The target is the ribosomal silencing factor RsfS from Erysipelotrichaceae.

Target sequence: MSELLNLVRHTLEEKLAENIVTIDIRNVNAYTDYYVICTAKNPRHANSLVEFVEKEVTKNGFDVRLREGERESTWVLIDINEVVVHIFTEDARNTYRLEALWADQPQETL

Starting minibinder sequence: MSEETYYKLKALGLRAQKRYLKKGDVEETVEELIEEMKEEGVDLEEVLEEIEKNPKKNYVQGIPEVNKKFKEELEELLQ

All structures and effects described here were predicted computationally, and none was confirmed by experiment.

## Trial 1: Y59F

Y59, in the binder's loop, rested against target A30 and Y31 and made a backbone hydrogen bond to Y31. Replacing it with phenylalanine had a positive predicted effect, and Y59F entered the baseline.

F59 kept the A30 contact and the hydrogen bond but no longer leaned on Y31, and binder N58 lost a hydrogen bond to the backbone of target V28. These losses do not explain the gain, though the tyrosine hydroxyl was apparently dispensable.

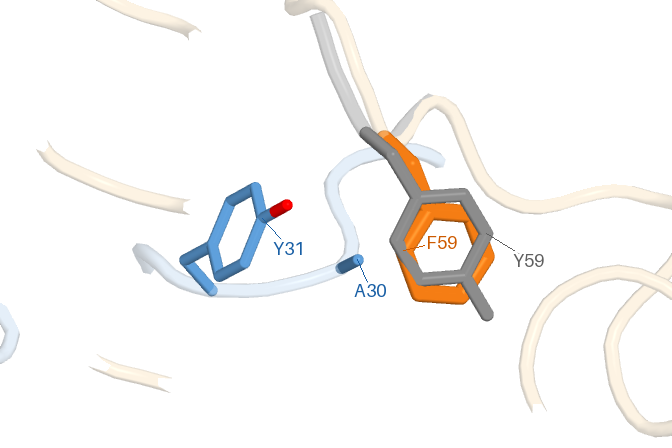
Y59F beside target A30 and Y31, with the old side chain in gray, the new one in orange and target residues in blue. In every panel, a dashed line is a polar contact in that particular model; only those that persist from model to model count as bonds in the text.

## Trial 2: K22Y

K22, on the binder's first helix, lay against target Y96. A tyrosine in its place was predicted to impair binding, so the lysine stayed.

Y22 still touched Y96. Elsewhere, binder Y7 gained a hydrogen bond to target R65, and binder L14 reached target D79 and V84. However, binder Q17 lost a hydrogen bond to target W102, and binder K57 let go of target R26 and V28. The ring may have shifted the binder into a poorer overall fit.

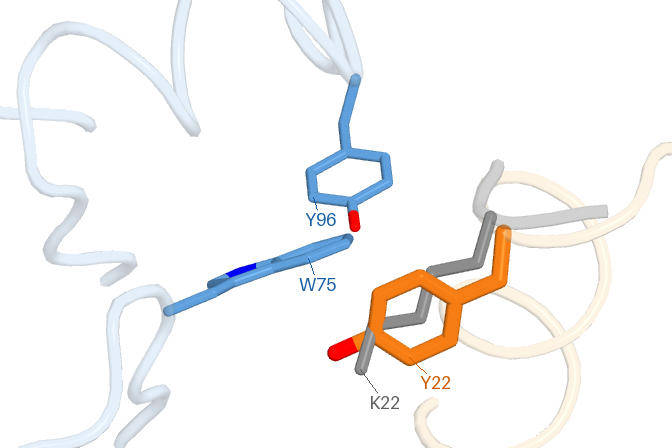
K22Y with target W75 and Y96.

## Trial 3: Q17F

Binder Q17, also on the first helix, hydrogen bonded to target Y35 and W102 while nestling against Y35, L98 and L101. With phenylalanine there, predicted affinity was lower than for the baseline.

F17 touched target W75, L98 and L101 but made neither hydrogen bond, and binder L21 lost target L98. New contacts from binder L14 to target D79 and from binder K18 to the backbone of target E68 evidently did not compensate. Despite the nearby leucines, this site probably needs a polar group.

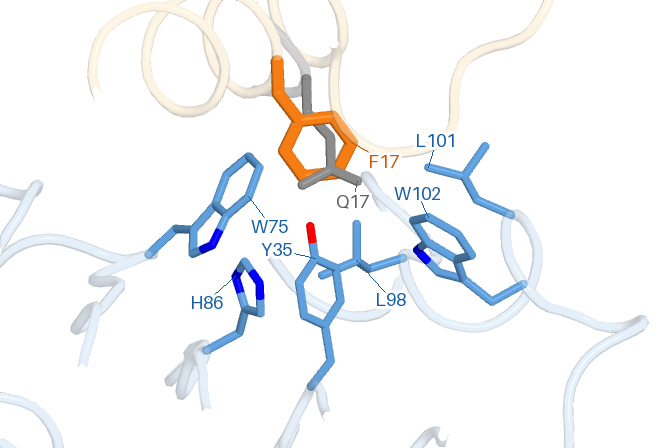
Q17F among target Y35, W75, H86, L98, L101 and W102.

## Trial 4: K18I

K18 on the binder's first helix lay along target W75 and hydrogen bonded to its backbone. Isoleucine was strongly disfavored by the calculation and was not kept.

The variant could not be placed reliably on the target, so its contacts are unknown. A short, branched hydrocarbon side chain cannot donate a hydrogen bond, which may have cost the helix an anchor.

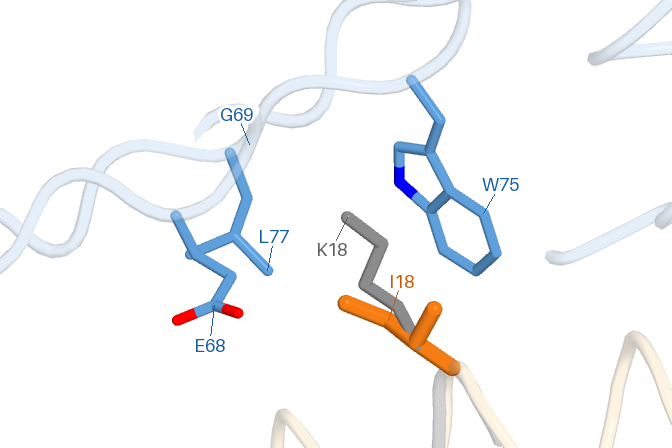
K18I laid onto the earlier design's pose, with target E68, G69, W75 and L77.

## Trial 5: Q17K

This replacement put a positive charge at binder position 17, where glutamine bonded to target Y35 and W102 and touched L98 and L101. Predicted affinity was far lower, and the baseline retained Q17.

No trustworthy arrangement of the complex emerged. Lysine is costly to bury beside leucines and cannot accept a hydrogen bond as an amide can. Together with Q17F, this suggests a preference for a side chain that is polar but neutral.

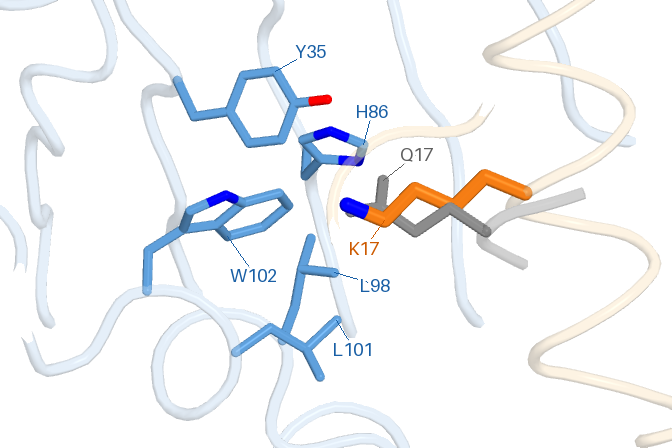
Q17K with target Y35, H86, L98, L101 and W102.

## Trial 6: G13S

G13 sat in the middle of the binder's first helix and had no consistent contact with the target. Serine at this position was predicted to boost binding greatly, and G13S joined Y59F in the baseline.

S13 reached target Y31, which binder Y6, L9, K10 and Q61 already surrounded. The small side chain probably filled a gap beside the ring without displacing its neighbors. Removing a flexible glycine may also have steadied the helix.

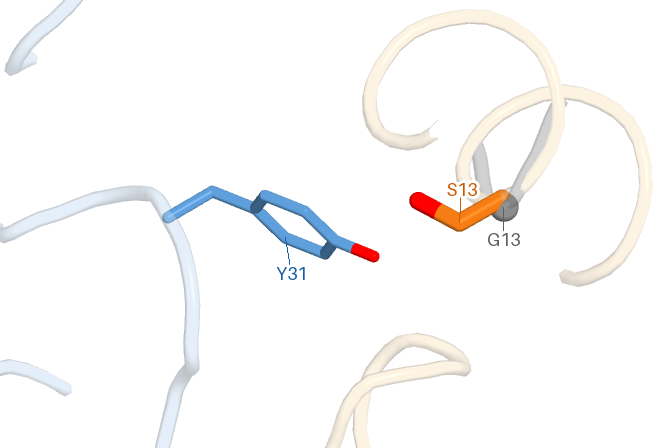
G13S next to target Y31.

## Trial 7: N58S

Binder loop residue N58 paired with target V28 and A30 through hydrogen bonds between the two backbones. The calculation favored serine, so the baseline became G13S/N58S/Y59F.

S58 made the same backbone bonds, leaving no visible change in contacts to account for the gain. One possibility is that the smaller side chain more easily accommodates the loop shape that this pairing requires.

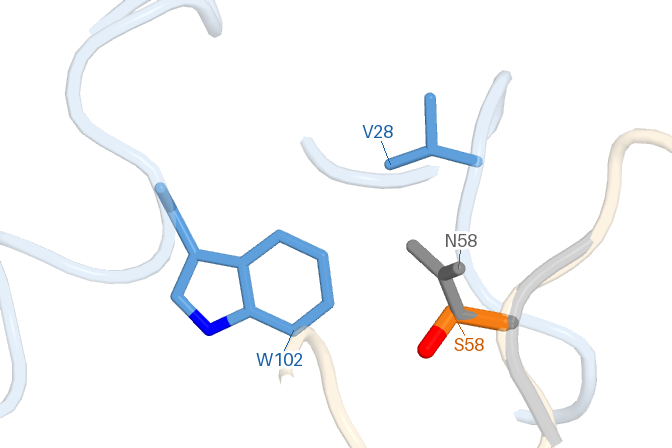
N58S with target V28 and W102.

## Trial 8: L21A

L21, on the binder's first helix, covered a hydrophobic patch formed by target W75, L98 and L101. Trimming it to alanine was predicted to diminish binding, and leucine was retained.

A21 touched target W75 and Y96 but reached neither leucine. A lone methyl group most likely left too much of this nonpolar surface uncovered.

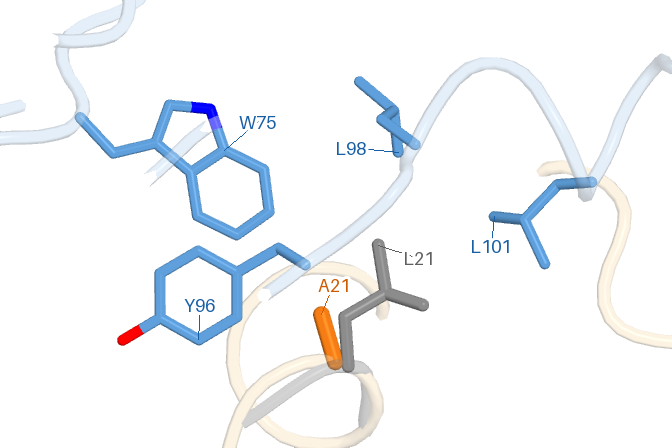
L21A facing target W75, Y96, L98 and L101.

## Trial 9: Y6W

Early in the binder's first helix, Y6 leaned on target Y31 and hydrogen bonded to its backbone. Tryptophan left predicted affinity essentially unchanged, so the baseline kept Y6.

W6 maintained the contact with Y31 without the hydrogen bond. Either that bond contributed little, or the larger ring made up for its loss.

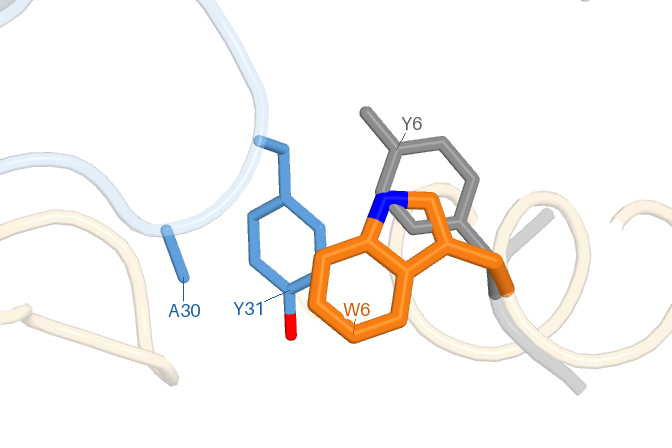
Y6W beside target A30 and Y31.

## Trial 10: L21Y

Here a tyrosine took the place of binder L21 against target W75, L98 and L101. The predicted effect was negative, and the replacement was dropped.

Y21 kept those partners and added target Y96, while binder Y7 bonded to target R65 and binder L14 met target L66 and D79. Yet binder Q17, one helical turn away, lost its close fit against target Y35, L98 and L101. The larger ring probably disturbed that neighbor. With alanine also disfavored, leucine seems well sized for the patch.

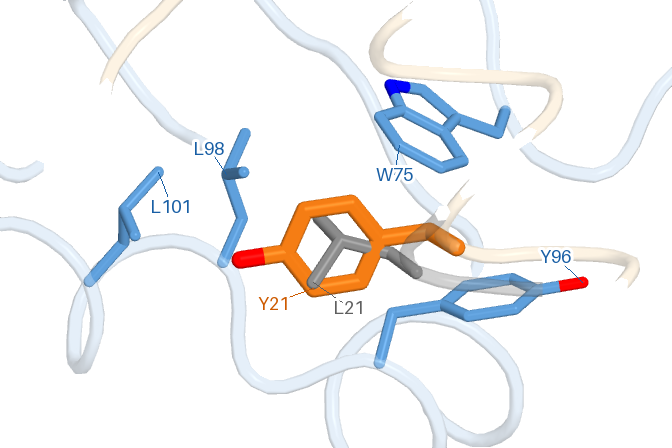
L21Y with target W75, Y96, L98 and L101.

## Trial 11: K57R

K57 in the binder's loop hydrogen bonded to the backbone of target R26 and lay over V28 and A30. Exchanging it for arginine was neutral in the calculation and left the baseline as it was.

R57 bonded to the backbones of both R26 and N29 on the target and touched N27 and A30, giving up V28. The two long, positive side chains appear to offer roughly equivalent ways of holding this target loop.

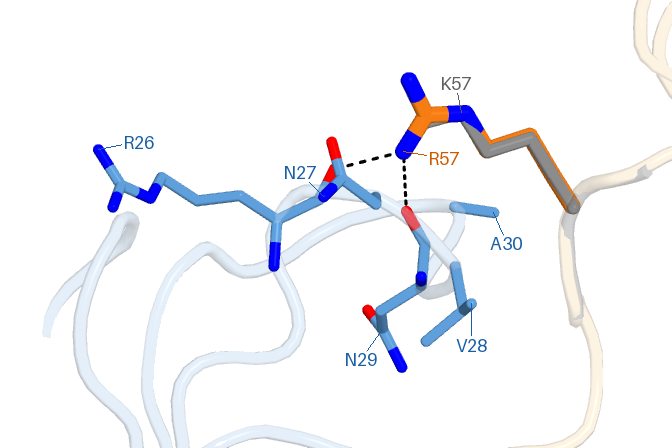
K57R along target R26, N27, V28, N29 and A30.

## Trial 12: F59L

F59 in the binder's loop rested on target A30 and made a backbone hydrogen bond to Y31. Leucine was predicted to impair binding severely, so phenylalanine remained.

L59 preserved the hydrogen bond but lay against Y31 instead of A30. Binder L14 and K22 also picked up target D79 and W75, respectively. Both tyrosine and phenylalanine had reached A30, which suggests that a flat aromatic ring fits here in a way that a branched aliphatic group cannot.

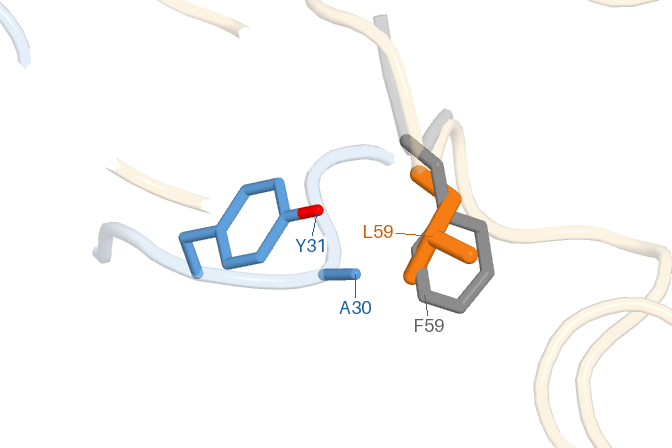
F59L beside target A30 and Y31.

## Trial 13: A11K

A11, on the binder's first helix, only grazed target L66. Lengthening it to lysine made no appreciable difference to predicted binding, and the change was not carried forward.

K11 made fuller contact with L66, presumably through its methylene groups. Any benefit may have been offset by the cost of restraining a flexible side chain.

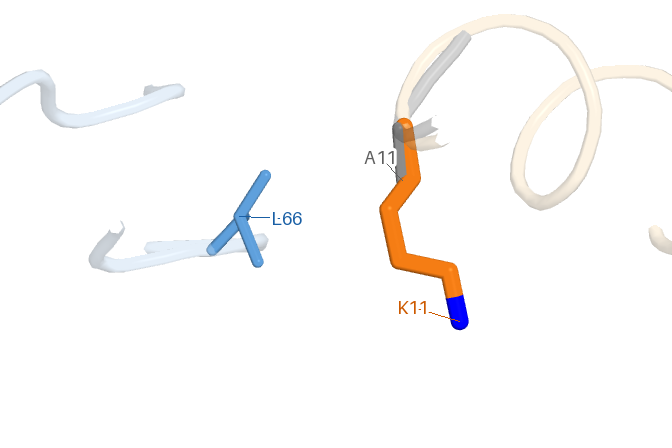
A11K next to target L66.

## Trial 14: K18W

Tryptophan replaced binder K18, which ran alongside target W75 and bonded to its backbone. The predicted effect was strongly negative, leaving lysine in the baseline.

The modelled placement was too uncertain for contacts to be read. A bulky, rigid indole probably cannot imitate a slender chain with a hydrogen bond donor at its tip. Isoleucine had fared similarly, so hydrophobic surface alone seems insufficient at this position.

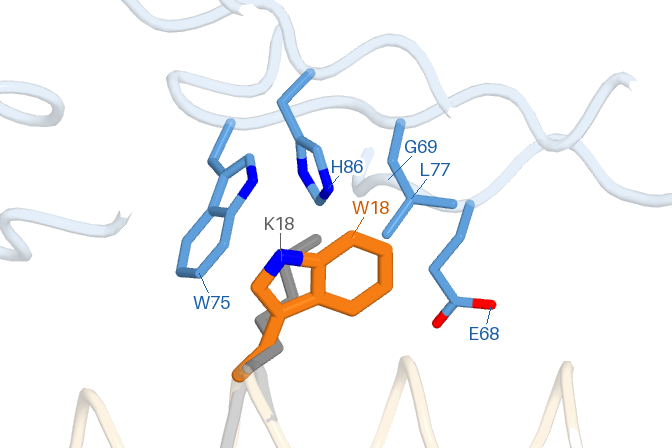
K18W laid onto the earlier design's pose, with target E68, G69, W75, L77 and H86.

## Trial 15: E3K

E3, near the start of the binder's first helix, had no lasting partner on the target. Reversing its charge with lysine left predicted affinity about level, and E3 stayed.

K3 found no stable partner either. The position probably lies too far outside the interface for its charge to matter much.

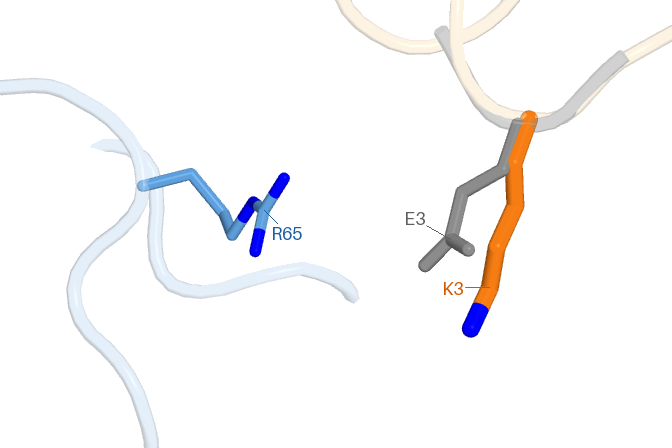
E3K with target R65.

## Trial 16: S13V

Binder S13 sat directly against target Y31. Changing it to valine was predicted to diminish binding sharply, so serine was kept.

V13 still touched Y31, but binder Q61 lost its contact with that residue. Valine's extra bulk, branching close to the backbone, may have crowded the ring. Across glycine, serine and valine, the simplest reading is a gap with room for only a small side chain, although serine's polarity could also matter.

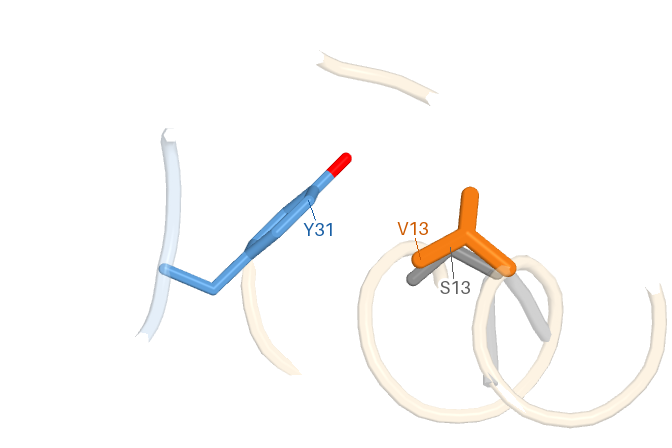
S13V next to target Y31.

## Trial 17: K10T

K10 on the binder's first helix formed a salt bridge with target D79, hydrogen bonded to T32 and the backbone of N81, and lay against Y31 and D79. The calculation heavily disfavored threonine, and the baseline did not change.

T10 touched target Y31 and R65 but made none of those polar interactions. Binder L14 gained contact with target D79, as did binder F59 with target Y31. Such contacts were probably a poor substitute for a network that needs lysine's reach and charge.

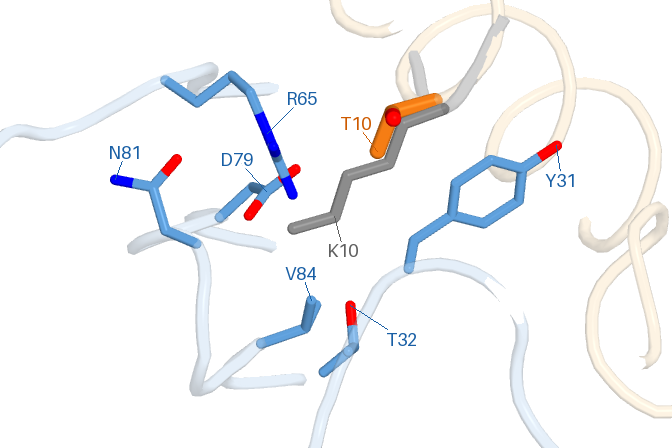
K10T among target Y31, T32, R65, D79, N81 and V84.

## Trial 18: L9Y

L9, on the binder's first helix, formed part of the wall around target Y31. With tyrosine there, predicted affinity was much lower, and the replacement was discarded.

Y9 still met target Y31, but binder S13 and Q61 lost contact with it, and binder F59 traded its backbone hydrogen bond to Y31 for simple contact. Binder Y7 gained a hydrogen bond to target R65, and binder L14 reached target V84. The larger side chain likely pried apart the close arrangement around Y31.

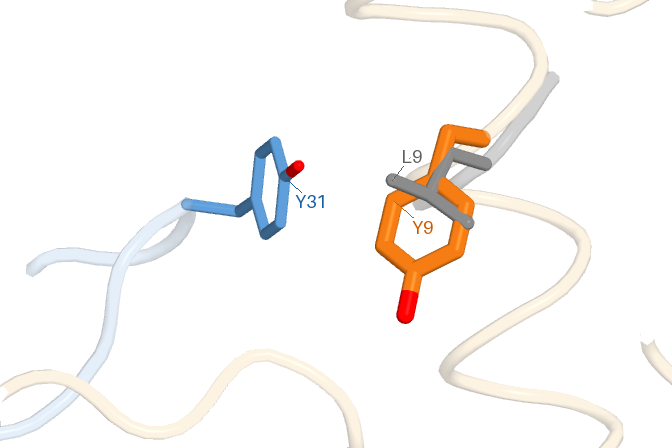
L9Y beside target Y31.

## The final design and what the predictions favor

The best design overall was G13S/N58S/Y59F, with far higher predicted affinity than the starting minibinder and a confidently modelled interface.

Final sequence: MSEETYYKLKALSLRAQKRYLKKGDVEETVEELIEEMKEEGVDLEEVLEEIEKNPKKSFVQGIPEVNKKFKEELEELLQ

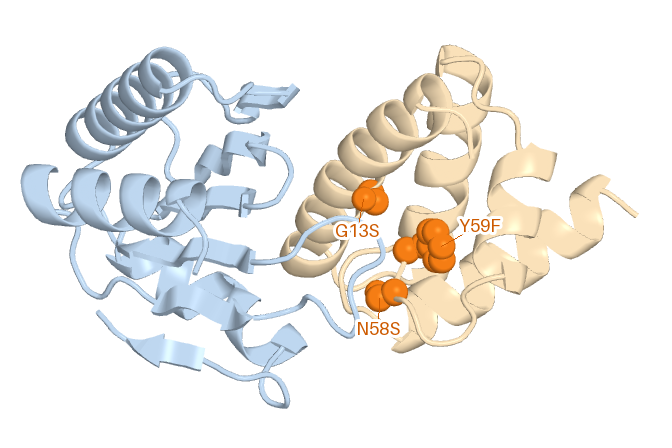
The whole final complex, with the target in pale blue, the binder in pale orange and the side chains that differ from the start as orange spheres.

Against RsfS, the predictions favor a snug enclosure of target Y31 by binder positions 6, 9, 10, 13 and 61. Position 13 did best with a small serine and position 9 with leucine, while position 6 accepted tyrosine or tryptophan. In the binder's loop, they favor serine at 58, whose backbone pairs with target V28 and A30, and an aromatic ring at 59 over A30, preferably phenylalanine. Lysine and arginine served equally at 57.

Along the binder's helix, the calculations favor lysine at 10 for target D79, T32 and N81, a neutral glutamine at 17 for target Y35, and lysine at 18 for the backbone of target W75. Leucine at 21 suits the target's W75, L98 and L101 patch. Lysine at binder position 3 or 11 offered no predicted advantage.

The binder changes to avoid, according to these predictions, are added bulk at 9, branching at 13, a ring or positive charge at 17, hydrophobic replacements at 18, shortening at 10 or 21, tyrosine at 21 or 22, and loss of the ring at 59. Several disfavored variants gained contacts while disturbing existing ones, so a replacement is best judged by its effect on the whole interface.